A minibinder against an immunity protein 63 domain

The target was an immunity protein 63 domain-containing protein from Chloroflexota. Its binding site spanned several helices, adjoining strands and loops, mixing charged and hydrophobic side chains. All structures and binding outcomes described here came from computation, not experiment.

Target sequence: MMLTLSEIEARVNQLAQKIGAPQNILPTYGYSEQSARPHVEVSSVAYSYVIAERGQELSRYETFDLDELFYRIFADVTFELSIKYELTHRIKIQDSRSIHFQRQVELLSMLSPAWAERESQEHEEILKRYPFDDSASI

Starting binder, 82 residues: MSVEEALNLIYYSVAKALLKALARGAEKFAELVKNYSRENLEMALEVAKAMYEEMKKDPENYSEFEAKVIKEIIEKLEELLK

Predicted structure:
């Protein structure tokens, strides 16, 4: 049985409070602002995480797994928070991904150790292709 | 509000795609914009060029990775828009 939009909203608000996420970077529920802000849809068979802007649907992710829905939401929320944190704490001679990746995993760990580990594995795959440029040792 | 700030309000998806690519690589950009219109791709190119010009003016505030990614995105967009 799928959760209702209001049940999803309540759970998202509870998690967002743990990491200090402002309401305006959370999704909307059942409607799109057409602003690239994600929104959540619920059908009898799936949760959908949708991005639309100016009348165009740009992406749609569907899952029947509630944990997958919340991970997608909070991977995005923590990405935005960690980018904002990195931009205000940037170290000029350091690869910006060092602070960004560390902060994103830190925030996710406050919600779910499993989500933090999952995102950390994504970061490791990126670093295999694009290793840190450790110009800090220069 | 600058013209660039007003454009970001209209094409926020472009700014978000570029920011994600700056953290994850140019292949992520291609994935994120696969459903974008020519208009959105043209805006992405304009914004990416503006970012690259900023990186050249202030190289101490940007990593080599960030500069490499934005340059790859510009090249890919220029090829797609020919």
């Amino acid at each position: 049985m799928m959760l209702t939009l209001s049940e999803i909203e309540a759970r998202v608000n509870q998690l967002a409070q743990k990491i200090g996420a402002p309401q305006n970077i959370l999704p909307t529920y059942g409607y799109s602002e057409q602003s690239a802000r994600p929104h959540v849809e619920v059908s009898s068979v799936a949760y959908s995480y949708v991005i639309a802007e100016r009348g165009q649907e740009l992406s749609r992710y569907e899952t029947f797994d509630l944990d997958e829905l919340f991970y997608r939401i909070f991977a995005d929320v923590t990405f935005e928070l960690s980018i904002k944190y990195e931009l205000t704490h940037r170290i000029k001679i350091q690869d910006s991904r060092s602070i960004h990746f560390q902060r994103q995993v830190e925030l996710l760990s406050m919600l779910s150790p499993a989500w933090a580990e999952r995102e950390s594995q994504e970061h490791e795959e990126i670093l295999k292709r694009y290793p840190f440029d450790d110009s800090a040792s220069i | 509000m600058s013209v660039e700030e007003a454009l970001n309000l209209i094409y926020y998806s472009v700014a978000k795609a570029l920011l994600k690519a700056l953290a994850r690589g140019a292949e992520k950009f291609a994935e994120l914009v696969k459903n974008y219109s020519r208009e959105n791709l043209e805006m992405a190119l304009e914004v990416a060029k503006a970012m690259y010009e900023e990186m050249k003016k202030d190289p101490e505030n940007y990593s080599e990775f960030e500069a490499k990614v934005i340059k790859e995105i510009i090249e890919k967009l220029e090829e797609l828009l020919k």

Each step mutated the current lead, initially the starting binder. Mutated residues belong to the binder, and the partners they touch belong to the target.

The first step, Leu19→Ala, shortened a side chain that only grazed Phe79. Predicted binding was unchanged. Alanine grazed the same ring, suggesting that leucine had contributed little.

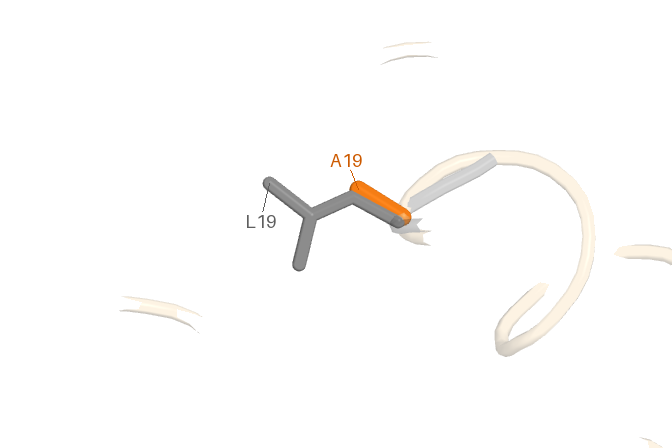
Leu19→Ala, with no target residue near enough to draw; close-ups show old side chains gray, new ones orange and target residues blue. Only one of the repeated predictions is pictured each time, with dashes for its possible hydrogen bonds; the description keeps to bonds found in a majority of the models.

Glu27→Lys/Phe65→Lys replaced a glutamate that paired with Arg129 and hydrogen-bonded to Tyr130, and a ring resting on Arg97 and Tyr130. Predicted binding was greatly reduced, and no reliable complex emerged. Either lysine could have been repelled by its neighboring arginine.

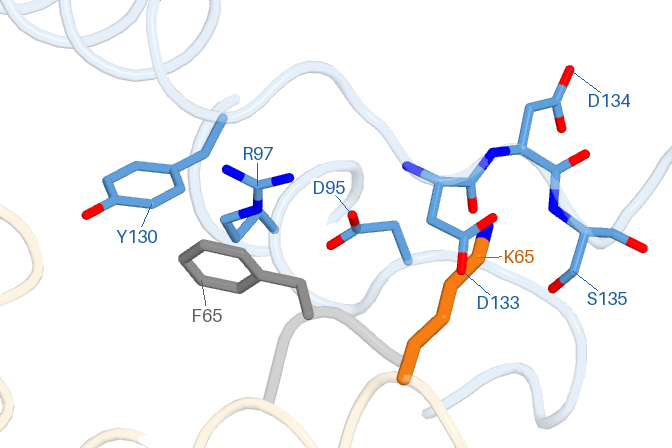
Phe65→Lys near target Arg97 and Tyr130, overlaid on the earlier pose.

Next came Ser13→Phe/Lys20→Tyr/Ala23→Lys/Phe65→Lys. Ser13 had hydrogen-bonded to Glu53, Lys20 had paired with Asp76 and, like Ala23, touched Phe79, and Phe65 had lain against Arg97 and Tyr130. The result was sharply reduced predicted binding. The binder could not be placed confidently, perhaps because several anchors went at once.

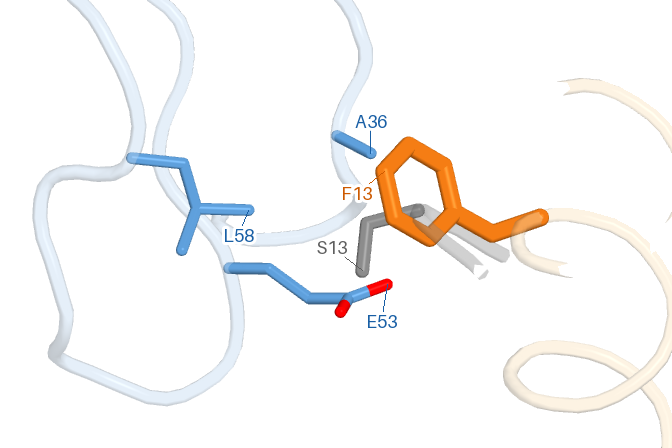
Ser13→Phe near target Ala36, Glu53 and Leu58, overlaid on the earlier pose.

In Tyr11→Thr/Glu66→Tyr, the original tyrosine lay against Arg54 and the glutamate hydrogen-bonded to Ser96. Predicted binding was severely reduced, with no dependable pose. Lost packing or poorly accommodated bulk near Ser96 might have been responsible.

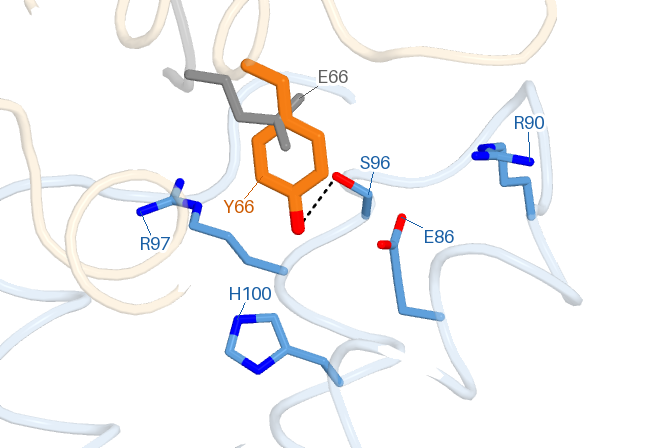
Glu66→Tyr near target Arg90, Ser96 and Arg97.

Ser13→Gln/Glu60→Lys altered the serine bonded to Glu53 and a glutamate lying against Lys92. This pair reduced predicted binding. Gln13 reached Ala36, Ile51 and Leu58 but held Glu53 only through a backbone bond, while Lys60 scarcely met Lys92. The added packing may not have repaid the lost side-chain hydrogen bond.

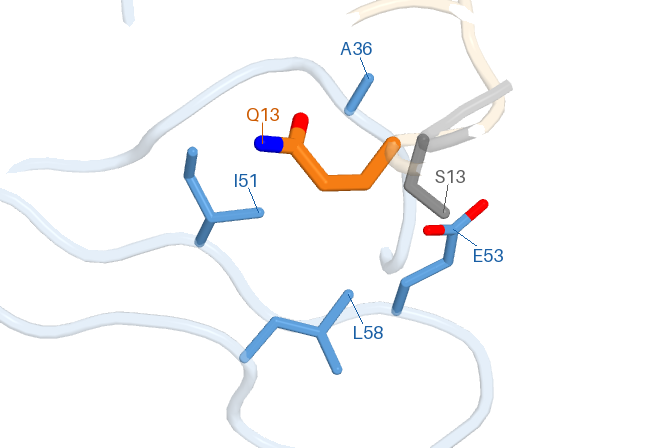
Ser13→Gln among target Ala36, Ile51, Glu53 and Leu58.

Glu27→Arg/Asn61→Arg changed the partner of Arg129 and Tyr130, plus an asparagine that touched Lys92 and made a backbone hydrogen bond with Arg90. Predicted binding was reduced. Arg61 kept that bond but left Lys92, and Arg27 set a positive charge beside Arg129, plausibly turning attraction into repulsion.

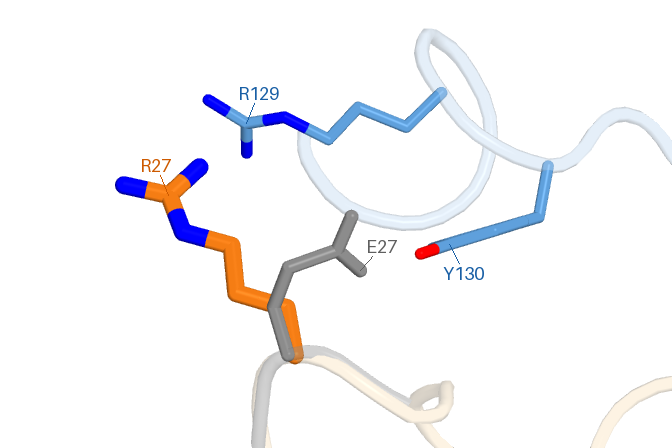
Glu27→Arg beside target Arg129 and Tyr130.

Ile10→Leu/Tyr11→Phe/Asn61→Arg/Phe65→Lys involved two residues resting on Arg54, the asparagine beside Arg90 and Lys92, and the ring on Arg97 and Tyr130. Predicted binding was heavily reduced, leaving no credible pose. Lys65 had appeared in two similar losses, making it a suspect, though never in isolation.

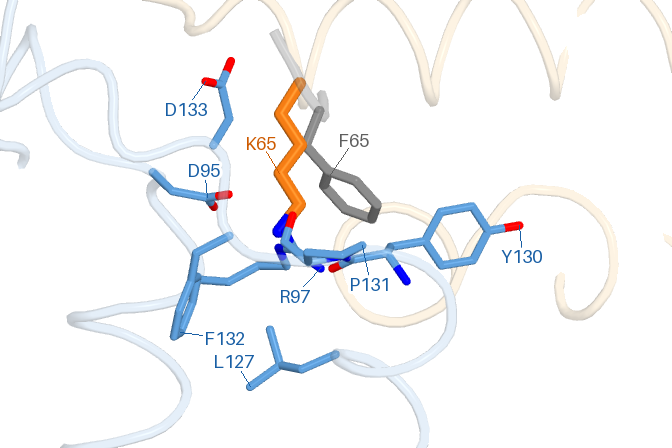
Phe65→Lys near target Asp95, Arg97 and Tyr130, overlaid on the earlier pose.

Glu27→Ile/Phe65→Tyr mutated the two residues flanking Tyr130, which also met Arg129 and Arg97 respectively. A large reduction in predicted binding followed, and the pose was uncertain. Isoleucine could form no salt bridge, although the added tyrosine hydroxyl might also have fitted poorly.

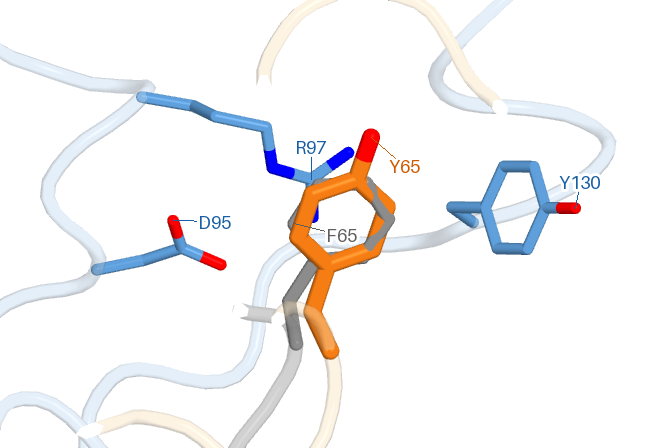
Phe65→Tyr near target Asp95, Arg97 and Tyr130.

With Lys20→Leu/Tyr36→Val, the contacts concerned were the lysine's with Asp76 and Phe79 and the tyrosine's with Leu58. Predicted binding was greatly reduced. No trustworthy complex formed, possibly because an ion pair and a broad packing surface vanished together.

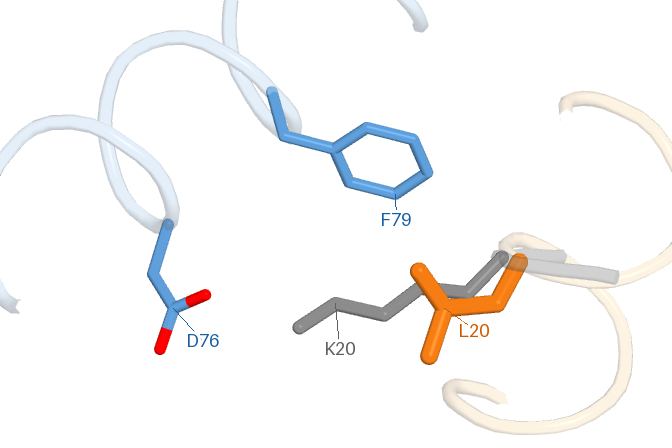
Lys20→Leu near target Asp76 and Phe79.

Phe65→Leu changed only the ring on Arg97 and Tyr130. Predicted binding stayed about the same. Leucine gave up Arg97 but still packed against Tyr130, suggesting that an aliphatic side chain could substitute for the ring.

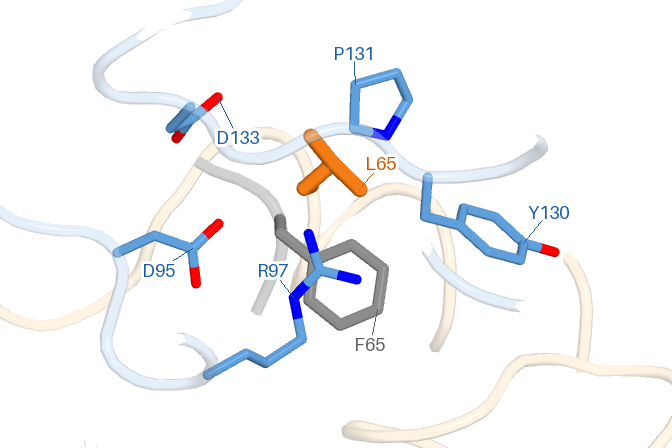
Phe65→Leu near target Arg97 and Tyr130.

Ala26→Val/Asn35→Val/Glu60→Lys/Glu66→Arg followed. Ala26 had brushed Tyr130, Asn35 had bonded to the Leu58 backbone, Glu60 had touched Lys92, and Glu66 had bonded to Ser96. Together they left predicted binding essentially unchanged. Val35 packed against Leu58, and Arg66 kept Ser96 while pairing with Glu86 close to the like-charged Arg90. Gains and losses may have cancelled.

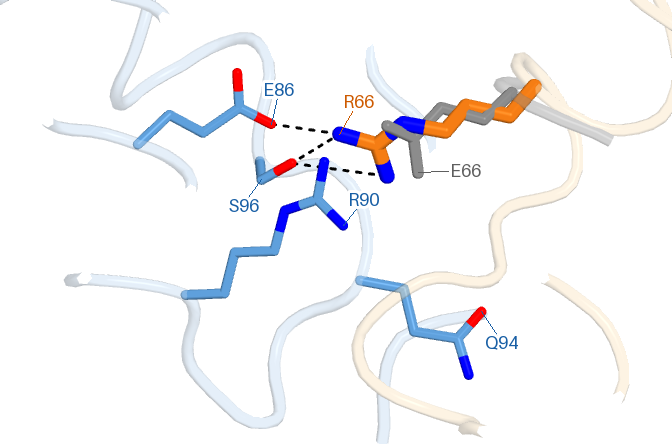
Glu66→Arg among target Glu86, Arg90 and Ser96.

Gly25→Arg/Ser37→Thr enlarged two loop residues that had only skimmed Tyr130 and Gln56, respectively. Predicted binding was drastically reduced, without a convincing pose. Such faint contacts did not explain this; crowding or loss of glycine's backbone freedom might.

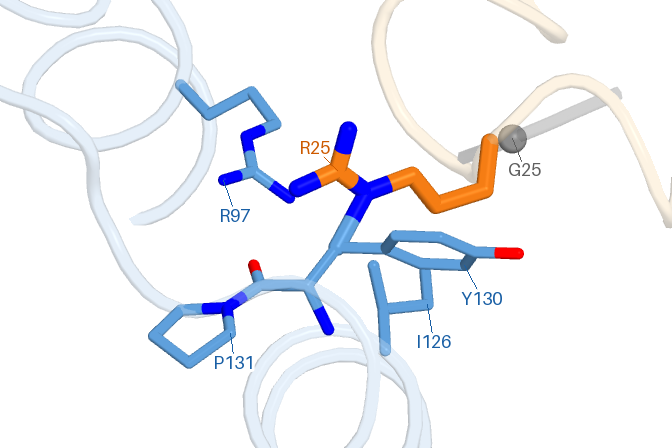
Gly25→Arg near target Arg97, Ile126 and Tyr130.

In Tyr11→His/Ala23→Gln/Arg24→Ile/Glu27→Tyr, the old residues touched Arg54, Phe79, the Gln104–Glu119–Ile126 patch and the Arg129–Tyr130 pair, in that order. Predicted binding was reduced. Gln23 gained Ile83 and His100, and Tyr27 packed on Arg129 and Tyr130, but salt bridges to Glu119, Arg129 and Asp76 disappeared, probably outweighing that packing.

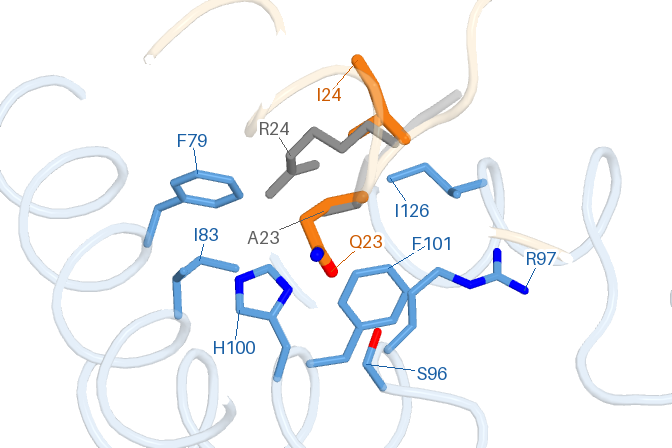
Ala23→Gln/Arg24→Ile near target Phe79, Ile83, His100 and Ile126.

Arg24→Ile alone removed the side chain that bonded to Gln104, paired with Glu119 and rested on Ile126. It reduced predicted binding. Isoleucine retained only Ile126, and binder Lys20 again lost Asp76. Position 24 apparently needed a polar tip as well as a packing surface.

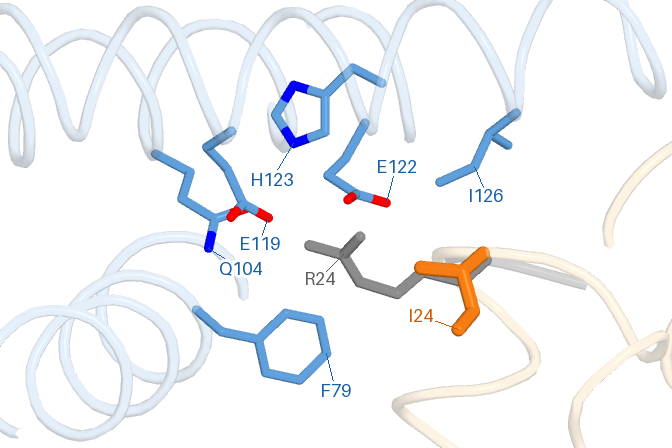
Arg24→Ile near target Gln104, Glu119 and Ile126.

Val3→Ile lengthened a first-helix residue with no persistent target contact. Predicted binding was improved, and this variant became the current lead. Ile3 reached Leu87, while binder Leu7 settled against Ile83 and Lys84 and binder Ile10 against Glu80. One extra carbon seemingly helped seat the helix on this partly hydrophobic surface.

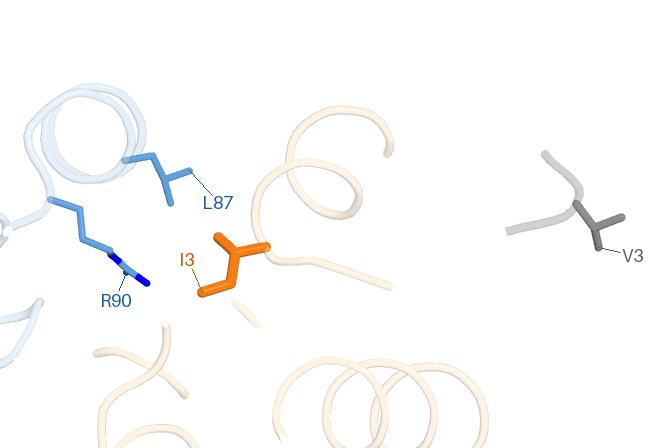
Val3→Ile near target Leu87 and Arg90, with the old binder overlaid on the new pose.

Leu7→Phe/Ile10→Val/Asn40→Gln/Pro59→Phe was built on that lead. Leu7 had packed against Ile83, Lys84 and Leu87, and Ile10 against Glu80; Asn40 had hydrogen-bonded to Arg54, and Pro59, through a backbone bond, to Ser137. Predicted binding was effectively unchanged, so the lead stayed. Neither phenylalanine held a steady contact and binder Ile3 left Leu87. New packing by binder Tyr11 and Tyr12 may have compensated.

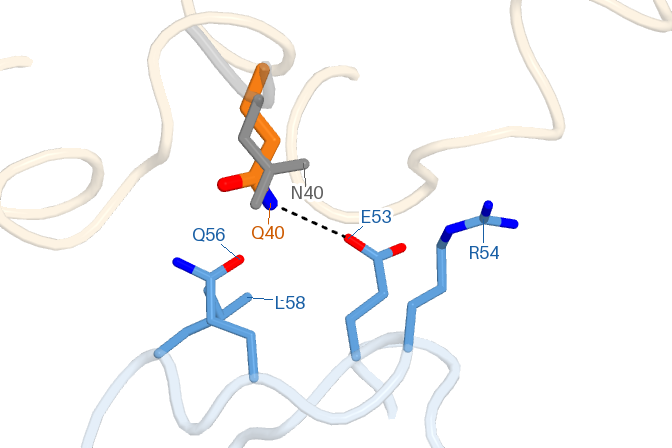
Asn40→Gln near target Glu53, Arg54, Gln56 and Leu58.

Leu7→Tyr/Arg24→Tyr/Ser37→Gly/Asn40→Glu changed the leucine on Ile83, Lys84 and Leu87, the arginine on Glu119 and Ile126, the serine skimming Gln56 and the asparagine bonded to Arg54. With predicted binding improved, this became the current lead. Tyr7 kept leucine's contacts and bonded to the Glu80 backbone, and Glu40 formed a salt bridge with Arg54. Tyr24 packed against Phe79, Phe101 and Ile126 while bonding to Gln104 and Glu119, as isoleucine could not. Any of these may have helped.

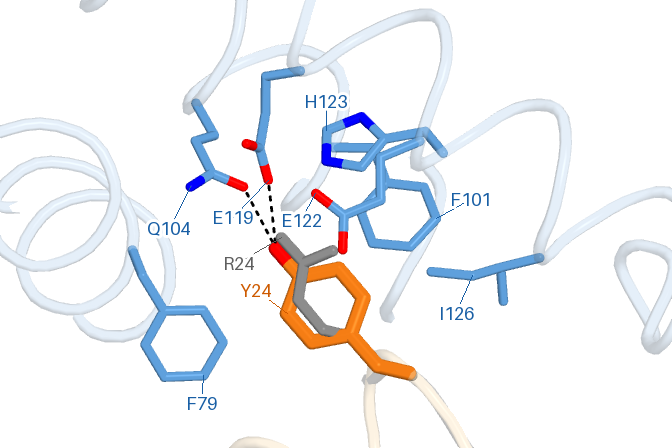
Arg24→Tyr among target Phe79, Phe101, Gln104, Glu119 and Ile126.

Tyr24→Arg/Glu64→Lys replaced that tyrosine, with its packing and its bonds to Gln104 and Glu119, and a glutamate that lay near Asp133 and shared a backbone bond with Ser135. Predicted binding was improved, and both mutations were kept. Arg24 paired with Glu119 and Glu122, while Lys64 preserved the backbone bond and packed against Asp133 and Ser135. Better charge matching was the likely reason, though neither mutation was tested alone.

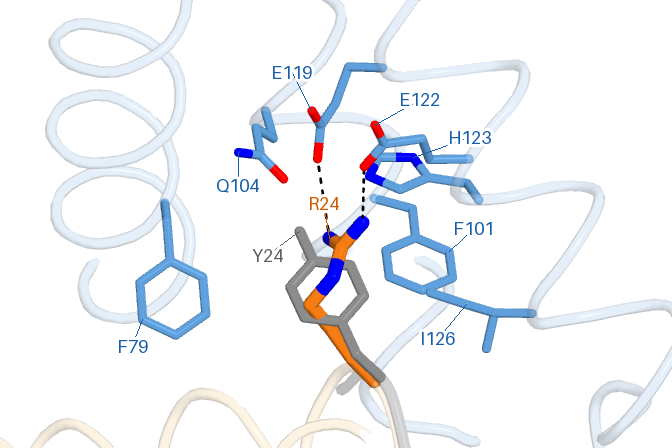
Tyr24→Arg near target Glu119, Glu122 and Ile126.

This design, carrying Val3→Ile/Leu7→Tyr/Ser37→Gly/Asn40→Glu/Glu64→Lys, was the best overall, with a confidently modelled interface and predicted binding greatly improved over the start.

Final binder: MSIEEAYNLIYYSVAKALLKALARGAEKFAELVKNYGREELEMALEVAKAMYEEMKKDPENYSKFEAKVIKEIIEKLEELLK

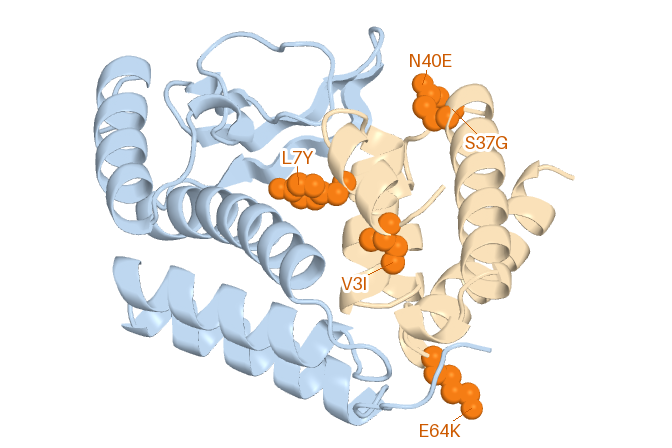
The final complex, target pale blue and binder pale orange, with side chains differing from the start as orange spheres.

The predictions favored hydrophobic contact from binder Ile3 and Tyr7 along target Ile83 and Leu87, and phenylalanine or leucine at binder position 65 against target Tyr130. Position 24 needed a long, polar-tipped side chain, arginine or tyrosine, that reached target Glu119 while covering Ile126. Elsewhere the best design matched charges and hydrogen bonds, pairing binder Lys20, Glu27, Glu40 and Ser13 with target Asp76, Arg129, Arg54 and Glu53 respectively, and placing binder Lys64 beside target Asp133.

The clearest thing to avoid in the binder was isoleucine at position 24. On evidence from combined mutations only, the predictions also disfavored replacing Ser13, Lys20 or Glu27, putting lysine at 65, and enlarging Gly25 and Ser37 together.